# Nanobody design against the Haloarcula marismortui lyase CitE1

The target was L-malyl-CoA/beta-methylmalyl-CoA lyase (citE1) from Haloarcula marismortui. Its site spanned loops, strands and helices, mixing hydrophobic patches with charged side chains. All structures and binding outcomes here were computed, and none was measured.

Target sequence: MTRLCRTFQTAPAAIPNDNSAKFLVSGLTSKGFQAPDWLVPDIEDGTAPSMKDEAVDNIIEHIPDHADDFAGDILPRVEWAYDDANARERGIEQVTRLAEAVGEELDGFVFPKVGRLDDVRDAAGVIADAERDAGLPEGTLEMAIILETAPGRSDLREICQYATDSRLSGLVFGPVDYTAELGGRTLDGERPRWDGLLEALSNETSAADIVAIGGPFDQLFHERAGVTYYNAEGYADQVAYEATIGIDGSWSLHPKQTEQANRIHMPTVEEMERDLHKIESFNEAKREGTGAVVVDGQMVDEATYKNFANTVKTVRAIDETHPAQTEAYYDDDLLARARDVELIFG

Starting nanobody sequence: QVQLVESGGGMVQPGGSLRLSCAASGFTFSSYYMSWVRRAPGKGPEWVSYISESGGSTSYADSVKGRFTISRDNAKNTLYLQMNSLKPEDTALYYCARGFTVYYRGTYRYGMDVWGQGTQVTVSS

The two are predicted to dock like this:
Amino acid sequence: MTRLCRTFQTAPAAIPNDNSAKFLVSGLTSKGFQAPDWLVPDIEDGTAPSMKDEAVDNIIEHIPDHADDFAGDILPRVEWAYDDANARERGIEQVTRLAEAVGEELDGFVFPKVGRLDDVRDAAGVIADAERDAGLPEGTLEMAIILETAPGRSDLREICQYATDSRLSGLVFGPVDYTAELGGRTLDGERPRWDGLLEALSNETSAADIVAIGGPFDQLFHERAGVTYYNAEGYADQVAYEATIGIDGSWSLHPKQTEQANRIHMPTVEEMERDLHKIESFNEAKREGTGAVVVDGQMVDEATYKNFANTVKTVRAIDETHPAQTEAYYDDDLLARARDVELIFG
Amino acid sequence: QVQLVESGGGMVQPGGSLRLSCAASGFTFSSYYMSWVRRAPGKGPEWVSYISESGGSTSYADSVKGRFTISRDNAKNTLYLQMNSLKPEDTALYYCARGFTVYYRGTYRYGMDVWGQGTQVTVSS
């Protein structure tokens, strides 16, 4: 399944401001390349403890006003923790209230700080109970989890295997809580890379045909003499690395980061032209009775064709959700070829 | 596409006044915090003043407080800096800057992502 998730944008559902829903509404109304594929109204770490009820109220109030015009998916992050019964109780209440009030407008929920597989099953059960109580069809609401605990990491493979027949559709890396649980340290201006974990995440989610999403990049600004500058290059470097190792999407803290991540996760014009040419040449050879052909010094056969088909499938998924983005990014001829080409193997 | 164009700089004697303007285009001006930043010759940038989206909240560097006034006209997409009681140490290239805010882990963070070309202010006898 080609699940579109170039961007996972958390937006605090309540902030200490006269307009406490400011960032939630900004996320719901962002346009062009600032529109995320997944918007995550954040009740959990994005919202102060004293404002959790207001965060839920803001989601209930604002989602119906904007959901029909929002092209991506909406998955609130609720409270949860494998080792904290009070957080789990608050999370259950939040899922229940949101499913009842706006469950038809939501696409699912994000659960932080999950433990082993049994804890993931418990979280899925909370969603199932909320669907039933709200009168929603079974499976209406999907689940994503944040992999940020030692027990969760230990069960990574089992959790991904569980996803093949469940509502679990994505795993997201949470480096701050993961580092803290392992007893690691994040020094000012320095953060662990966790490359081995990200590679394992990419591998196990790919084996289960679900999405992997990288962790947040919180070195948002350079600071000098009281002046702060957006750290565009730092974020771009992290997103590019995630893309090169097969992570499907990137965590964004603001529409500015969303725009960068959306663009970097686009197949480039060069990649599109290259892969379309190889697909088109193979399709021509197939019609003439030839099973393989050499294109630009490379044999194109069924096994290699599927690699080129993935580029087209990615563009089609983006195009289906955000045609304005693909129409702005690719010229008309190239986009028409991507839309029209027959994918014989796929 | 996003563009900030400063004007109103010039040469003035100590004690004088100038009013800087910044014309904004290519974005929804009223949705962004705006700032003035200055760069004296051979020095790094120095923040001068900030104004919220609505104009309801302002802040100033200690070195200019009481002498400079930041304002904005959202209907005209224009940011202003009224500079009074100018001193030789105010001599700098003054930039208009667009910023944005992130609320993360219990705090507001903000920073600037777009600058204009700047307008020169020279205070000398």

Numbering is sequential along each chain and follows no antibody scheme. The binder's third complementarity-determining loop, CDR3, supplied most of the starting interface, while its CDR2 residue Glu53 formed a salt bridge with target Lys22.

## 1. Positions 33 and 101

This candidate had glutamate in place of Tyr33 (CDR1), which lacked steady target contact, and tyrosine in place of Thr101 (CDR3), which grazed target Phe23 and His254. With both introduced, predicted affinity fell, and the starting design stayed. Glu33 formed a salt bridge with target Lys22 and Tyr101 kept the same light contacts, leaving the loss unexplained.

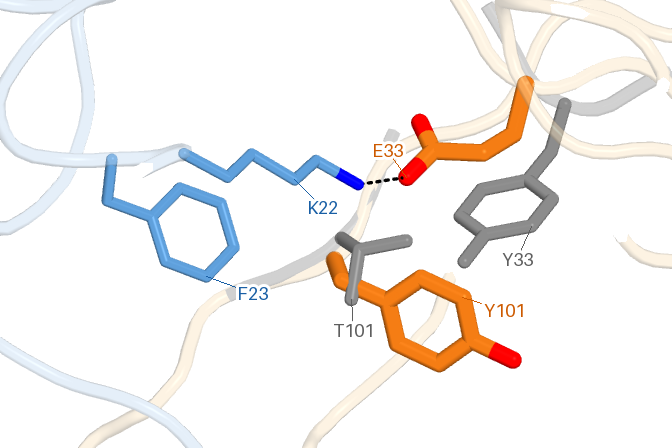
Binder mutations to Glu33 and Tyr101 near target Lys22 and Phe23, with old side chains gray, new ones orange and target residues blue. Throughout, dashed lines are the polar contacts of just the one model drawn; the discussion ignores those that don't recur across predictions.

## 2. Positions 33 and 103

Glutamate in place of Tyr33 returned, alongside tryptophan in place of Tyr103 (CDR3), which lay against target Pro12, Ile15, Pro16 and Phe23. According to the prediction, the pair made the binder slightly better at holding the target, and both were kept. Trp103 covered the same patch and hydrogen-bonded to the backbone of target Gly46, while Glu33 only brushed target Lys22. The new bond may have helped, but neither mutation was isolated.

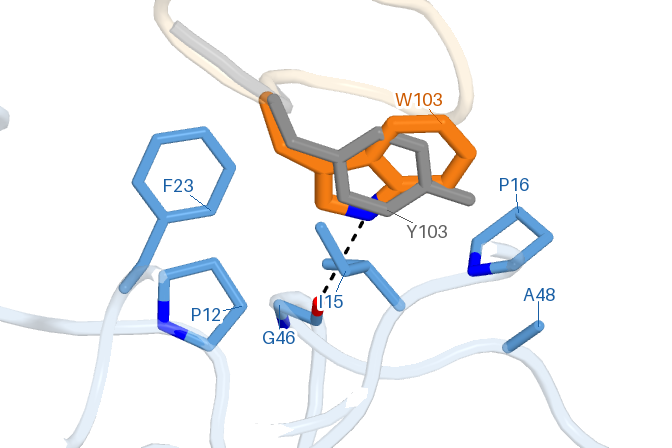
Tryptophan in place of binder Tyr103, among target Pro12, Ile15, Pro16, Phe23 and Gly46.

## 3. Position 31

Arginine went in place of Ser31, a CDR1 residue without steady target contact. Against the best design so far, it likely tied on predicted binding and was set aside. Arg31 hydrogen-bonded to target Ser26, Thr29 and Ser30, but the cost of ordering and desolvating a flexible side chain may have offset those bonds.

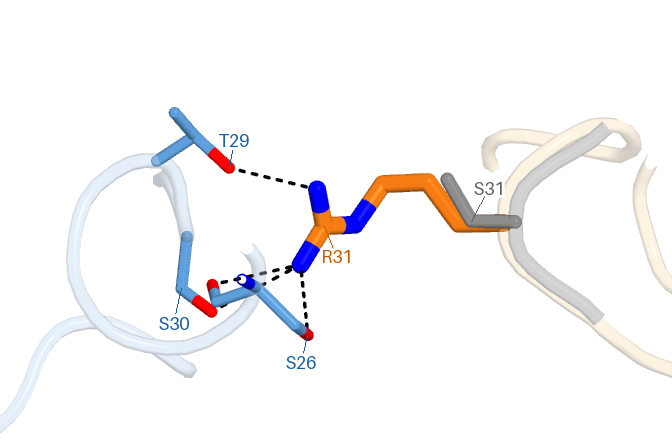
Arginine in place of binder Ser31, beside target Ser26, Thr29 and Ser30.

## 4. Positions 31, 99 and 103

The mutations were glutamine in place of Ser31 and alanine in place of Gly99 (CDR3), neither previously in steady contact, and tyrosine in place of Trp103, on the target's Pro12 patch. Predicted affinity was retained, and none was adopted. Gln31 and Ala99 found no partners. Tyr103 kept the packing without the bond to target Gly46, suggesting that bond was dispensable.

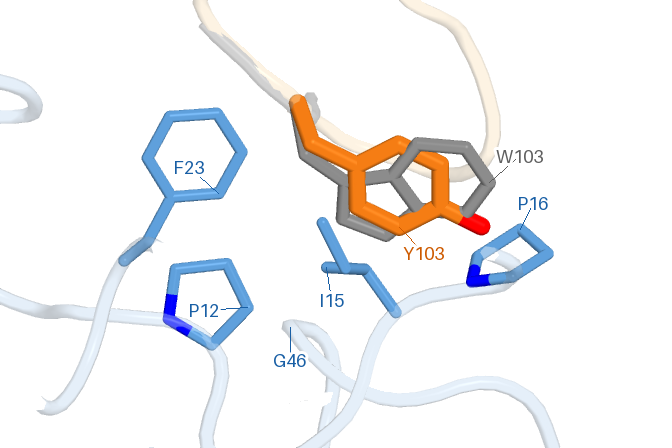
Tyrosine in place of binder Trp103, with target Pro12, Phe23 and Gly46.

## 5. Position 32

Tryptophan went in place of Tyr32 (CDR1), which hydrogen-bonded to target Gln34. In modelled binding, a slight advantage went to the candidate, making it the best design so far. Trp32 lost the bond and merely grazed Gln34, so the contacts did not explain the gain.

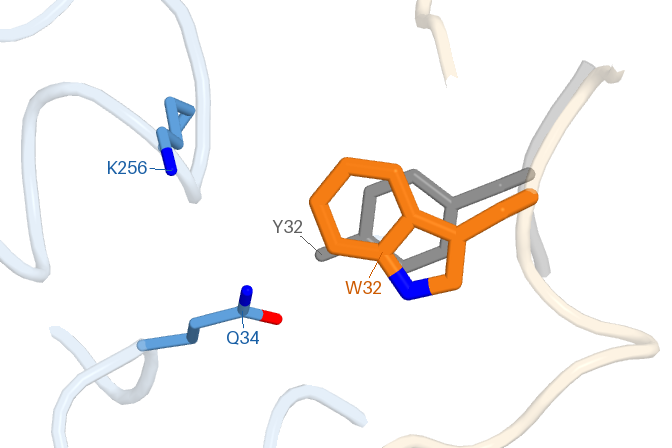
Tryptophan in place of binder Tyr32, near target Gln34 and Lys256.

## 6. Positions 75, 84 and 103

Valine in place of Ala75 and aspartate in place of Asn84, both noncontacting framework positions, accompanied tyrosine in place of Trp103 on the target's Pro12 patch. Carrying these, the binder was about unchanged in predicted binding, and none was kept. The framework positions stayed out of contact, and losing the bond to target Gly46 again seemed tolerable.

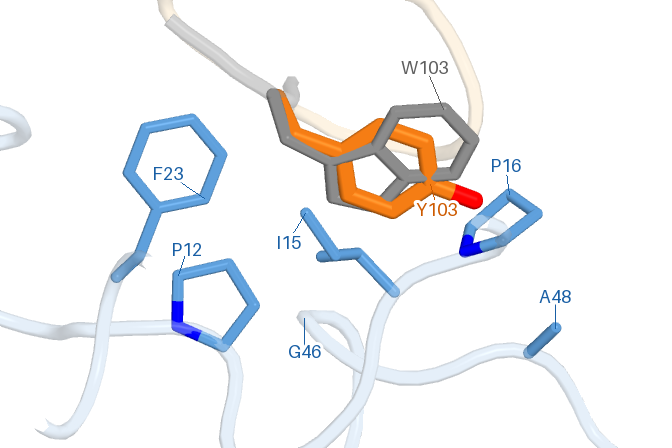
Tyrosine in place of binder Trp103, near target Ile15, Pro16 and Gly46.

## 7. Position 111

Tryptophan went in place of Gly111 (CDR3), which lightly touched target Phe221 and Thr228. With it introduced, predicted affinity fell sharply, and glycine stayed. The binder could not be placed reliably, so its contacts were unknown. A bulky ring probably lacked room here, or the loop needed glycine's backbone freedom.

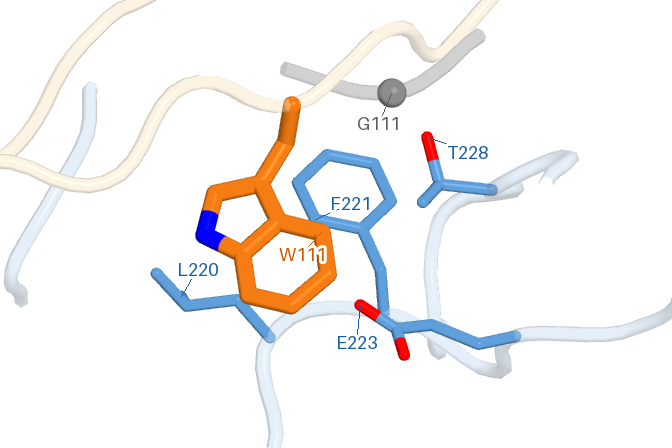
Tryptophan in place of binder Gly111, with target Leu220, Phe221, Glu223 and Thr228.

## 8. Positions 103 and 114

Tyrosine in place of Trp103, on the target's Pro12 patch, came with tyrosine in place of Val114, a noncontacting CDR3 residue. The prediction made the binder no better or worse at holding the target, and neither was adopted. Tyr103 preserved the packing and Tyr114 found no partner, while contacts gained and lost elsewhere had no evident net effect.

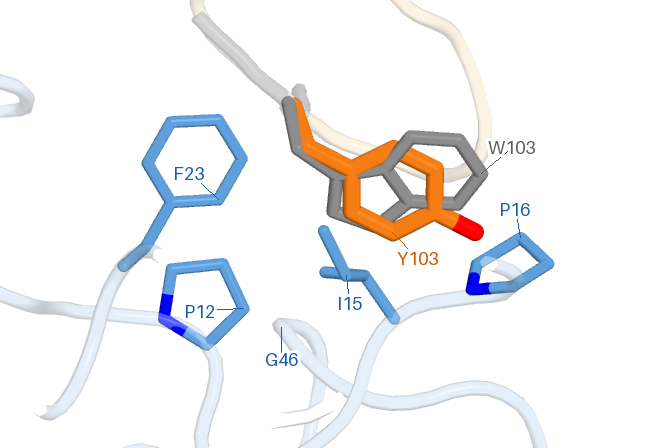
Tyrosine in place of binder Trp103, beside target Pro12, Pro16 and Phe23.

## 9. Positions 31, 89 and 109

This candidate combined arginine in place of Ser31, aspartate in place of framework Glu89, and lysine in place of Arg109 (CDR3). Only Arg109 had steadily touched the target, at Phe221. Against the best design so far, the candidate likely won on predicted binding, and all three were kept.

Arg31 hydrogen-bonded to target Ser26, Thr29 and Ser30, Lys109 still met target Phe221, and Asp89 made no contact. Binder Trp32 now leaned on target Lys256. Since Arg31 alone had tied beside Tyr32, it may have cooperated with Trp32, though the other mutations could also have been responsible.

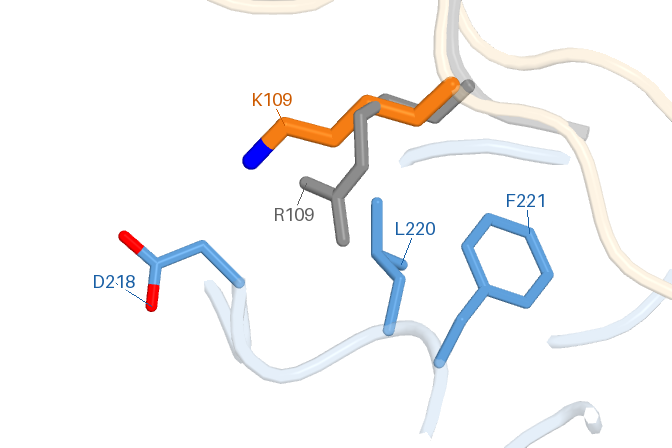
Lysine in place of binder Arg109, near target Asp218, Leu220 and Phe221.

## 10. Positions 45 and 88

The framework received arginine in place of Pro45, which rested on target Val227, and serine in place of the noncontacting Pro88. Predicted affinity was retained, and neither was carried forward. Arg45 skimmed target Ala225, Val227 and Tyr229, perhaps an even trade for proline's packing, and binder Trp103 lost its bond to target Gly46.

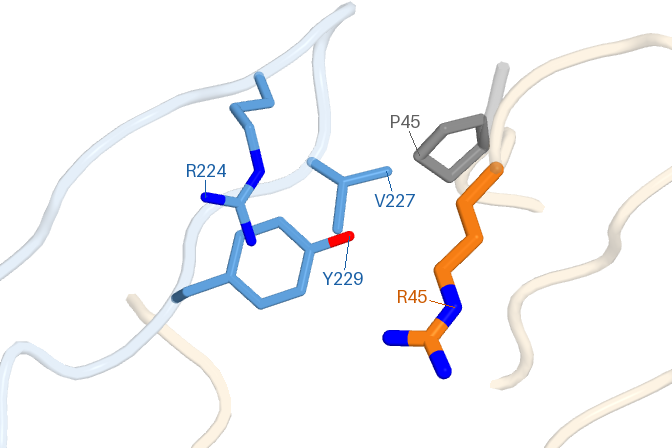
Arginine in place of binder Pro45, near target Arg224, Val227 and Tyr229.

## 11. Position 104

Asparagine went in place of Tyr104 (CDR3), which lay against target Asp218 and Leu253. The best design so far held a slight advantage in modelled binding and stayed. Asn104 scarcely reached either residue, and binder Tyr108 lost its packing against target Ile15 and its bond to target Pro16. The ring probably both filled space and supported the loop.

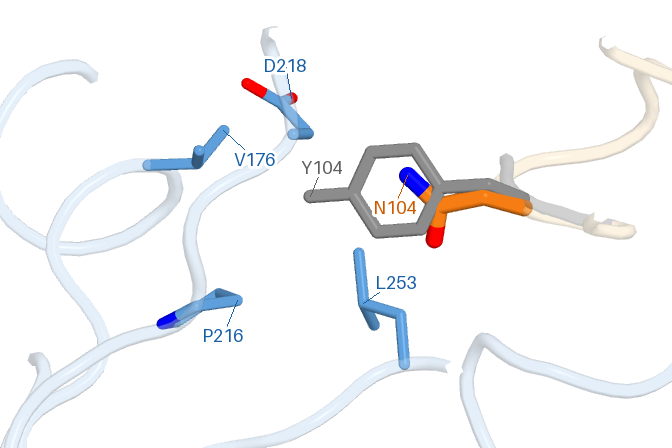
Asparagine in place of binder Tyr104, among target Val176, Pro216, Asp218 and Leu253.

## 12. Positions 45 and 105

Arginine in place of Pro45, which rested on target Val227, came with lysine in place of Arg105 (CDR3), which by then only grazed target Val176. Carrying both, the binder was essentially unchanged in predicted binding, and neither was kept. Lys105 settled against Val176, possibly balancing the looser contacts of Arg45.

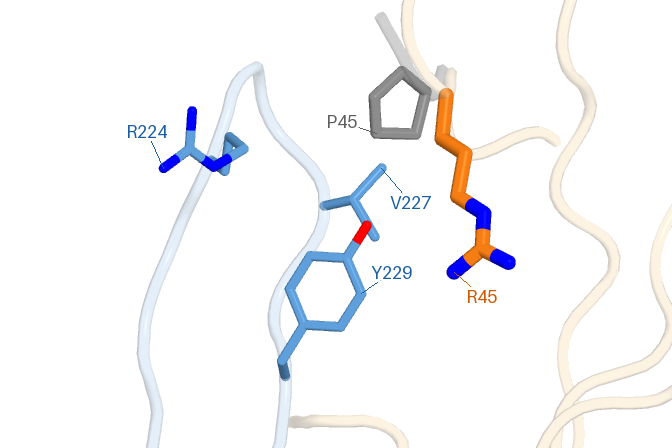
Arginine in place of binder Pro45, beside target Arg224, Val227 and Tyr229.

## 13. Positions 39, 88 and 103

Glutamine in place of Arg39 and serine in place of Pro88, both noncontacting framework positions, joined tyrosine in place of Trp103 on the target's Pro12 patch. With these introduced, predicted affinity held steady, and none was adopted. Of the three, only Tyr103 touched the target, again suggesting that either ring suited the patch.

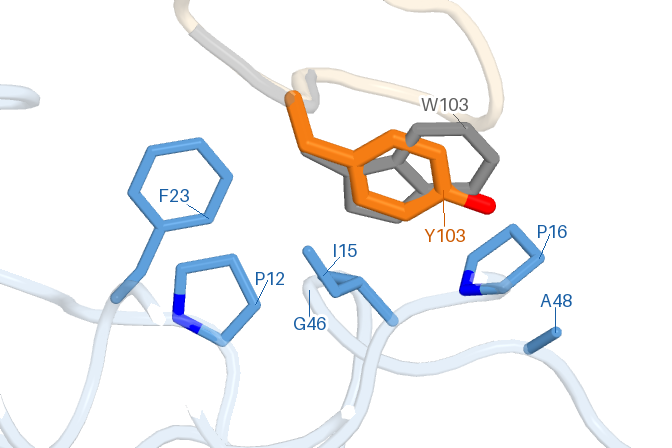
Tyrosine in place of binder Trp103, with target Pro12, Ile15 and Phe23.

## 14. Positions 45 and 103

Arginine went in place of Pro45, on target Val227, and tyrosine in place of Trp103, on the target's Pro12 patch. According to the prediction, the binder became slightly better at holding the target, and both were kept. Arg45 brushed target Ala225, Val227 and Tyr229, Tyr103 kept its packing, and binder Tyr108 gained packing against target Pro16. Each mutation had tied in other combinations with similar contacts, so the cause was unclear.

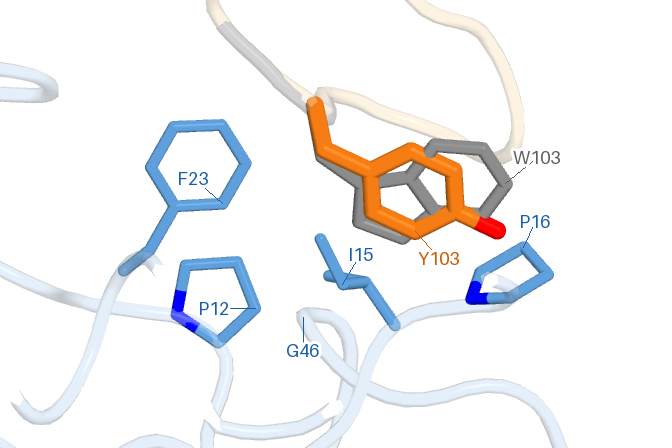
Tyrosine in place of binder Trp103, among target Ile15, Pro16 and Phe23.

## 15. Position 110

Methionine went in place of Tyr110 (CDR3), whose backbone hydrogen-bonded to target Thr228. Against the best design so far, it likely tied on predicted binding, and tyrosine stayed. Met110 only grazed target Phe221 and Thr228, but a new salt bridge from binder Arg105 to target Asp218 may have compensated.

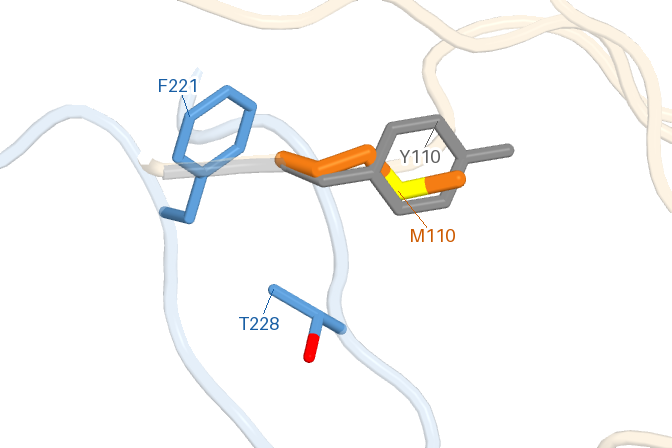
Methionine in place of binder Tyr110, beside target Phe221 and Thr228.

## 16. Positions 53, 111 and 113

This candidate had asparagine in place of Glu53, tyrosine in place of Gly111, and asparagine in place of Asp113 (CDR3). Glu53 and Asp113 had formed salt bridges with target Lys22 and Lys256, respectively, and Gly111 had brushed target Phe221 and Thr228. Predicted affinity was greatly diminished, and all three were dropped. No reliable pose emerged. Bulk at position 111 was a plausible cause, as in candidate 7, but removing both charges could also have contributed.

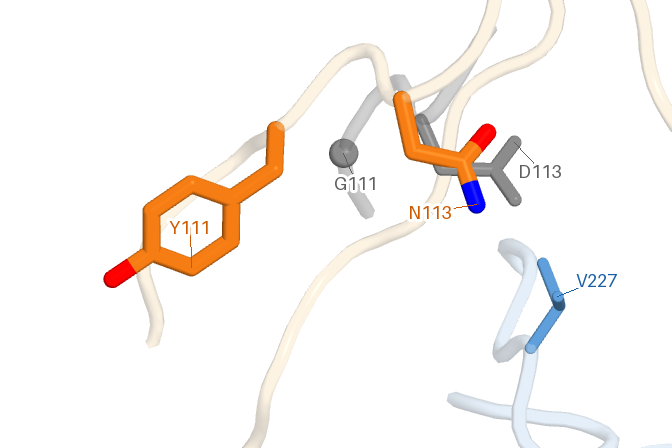
Binder mutations to Tyr111 and Asn113 with target Val227, the old binder laid onto the new pose.

## The resulting design

Candidate 14 was the overall best, with a confidently modelled interface and far better predicted binding than the start. It carried Arg31, Trp32, Glu33, Arg45, Asp89 and Lys109, with position 103 back at tyrosine.

Final sequence: QVQLVESGGGMVQPGGSLRLSCAASGFTFSRWEMSWVRRAPGKGREWVSYISESGGSTSYADSVKGRFTISRDNAKNTLYLQMNSLKPDDTALYYCARGFTVYYRGTYKYGMDVWGQGTQVTVSS

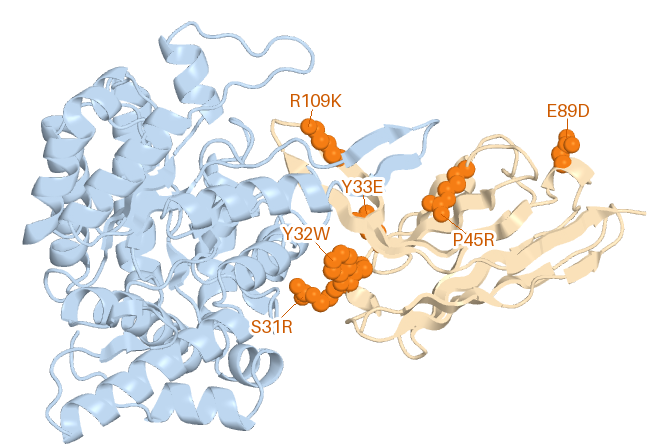
The final complex, with the target pale blue, the binder pale orange and side chains differing from the start as orange spheres.

## What this target wants from a binder

The predictions favored a largely aromatic CDR3. Binder Phe100 lay against target Phe221, Tyr230, His254 and Lys256, and binder Val102 against target Leu220 and His254, though neither was varied. Tyrosine or tryptophan at 103 suited the target's hydrophobic Pro12 patch, with binder Tyr108 alongside, and tyrosine was slightly preferred to asparagine at 104. Positions 105 and 109 accepted arginine or lysine, and 110 tolerated methionine.

In CDR1, the favored combination put arginine at 31, bonding to target Ser26, Thr29 and Ser30, and tryptophan at 32, against target His254 and Lys256. The best design also kept acidic residues at 53 and 113 opposite target Lys22 and Lys256, although their separate worth was untested.

Above all, the predictions favored keeping glycine at 111, next to the backbone bonds from binder Met112 to target Thr228 and Tyr230. Both candidates with an aromatic residue there fared far worse, making it the clearest mutation to avoid.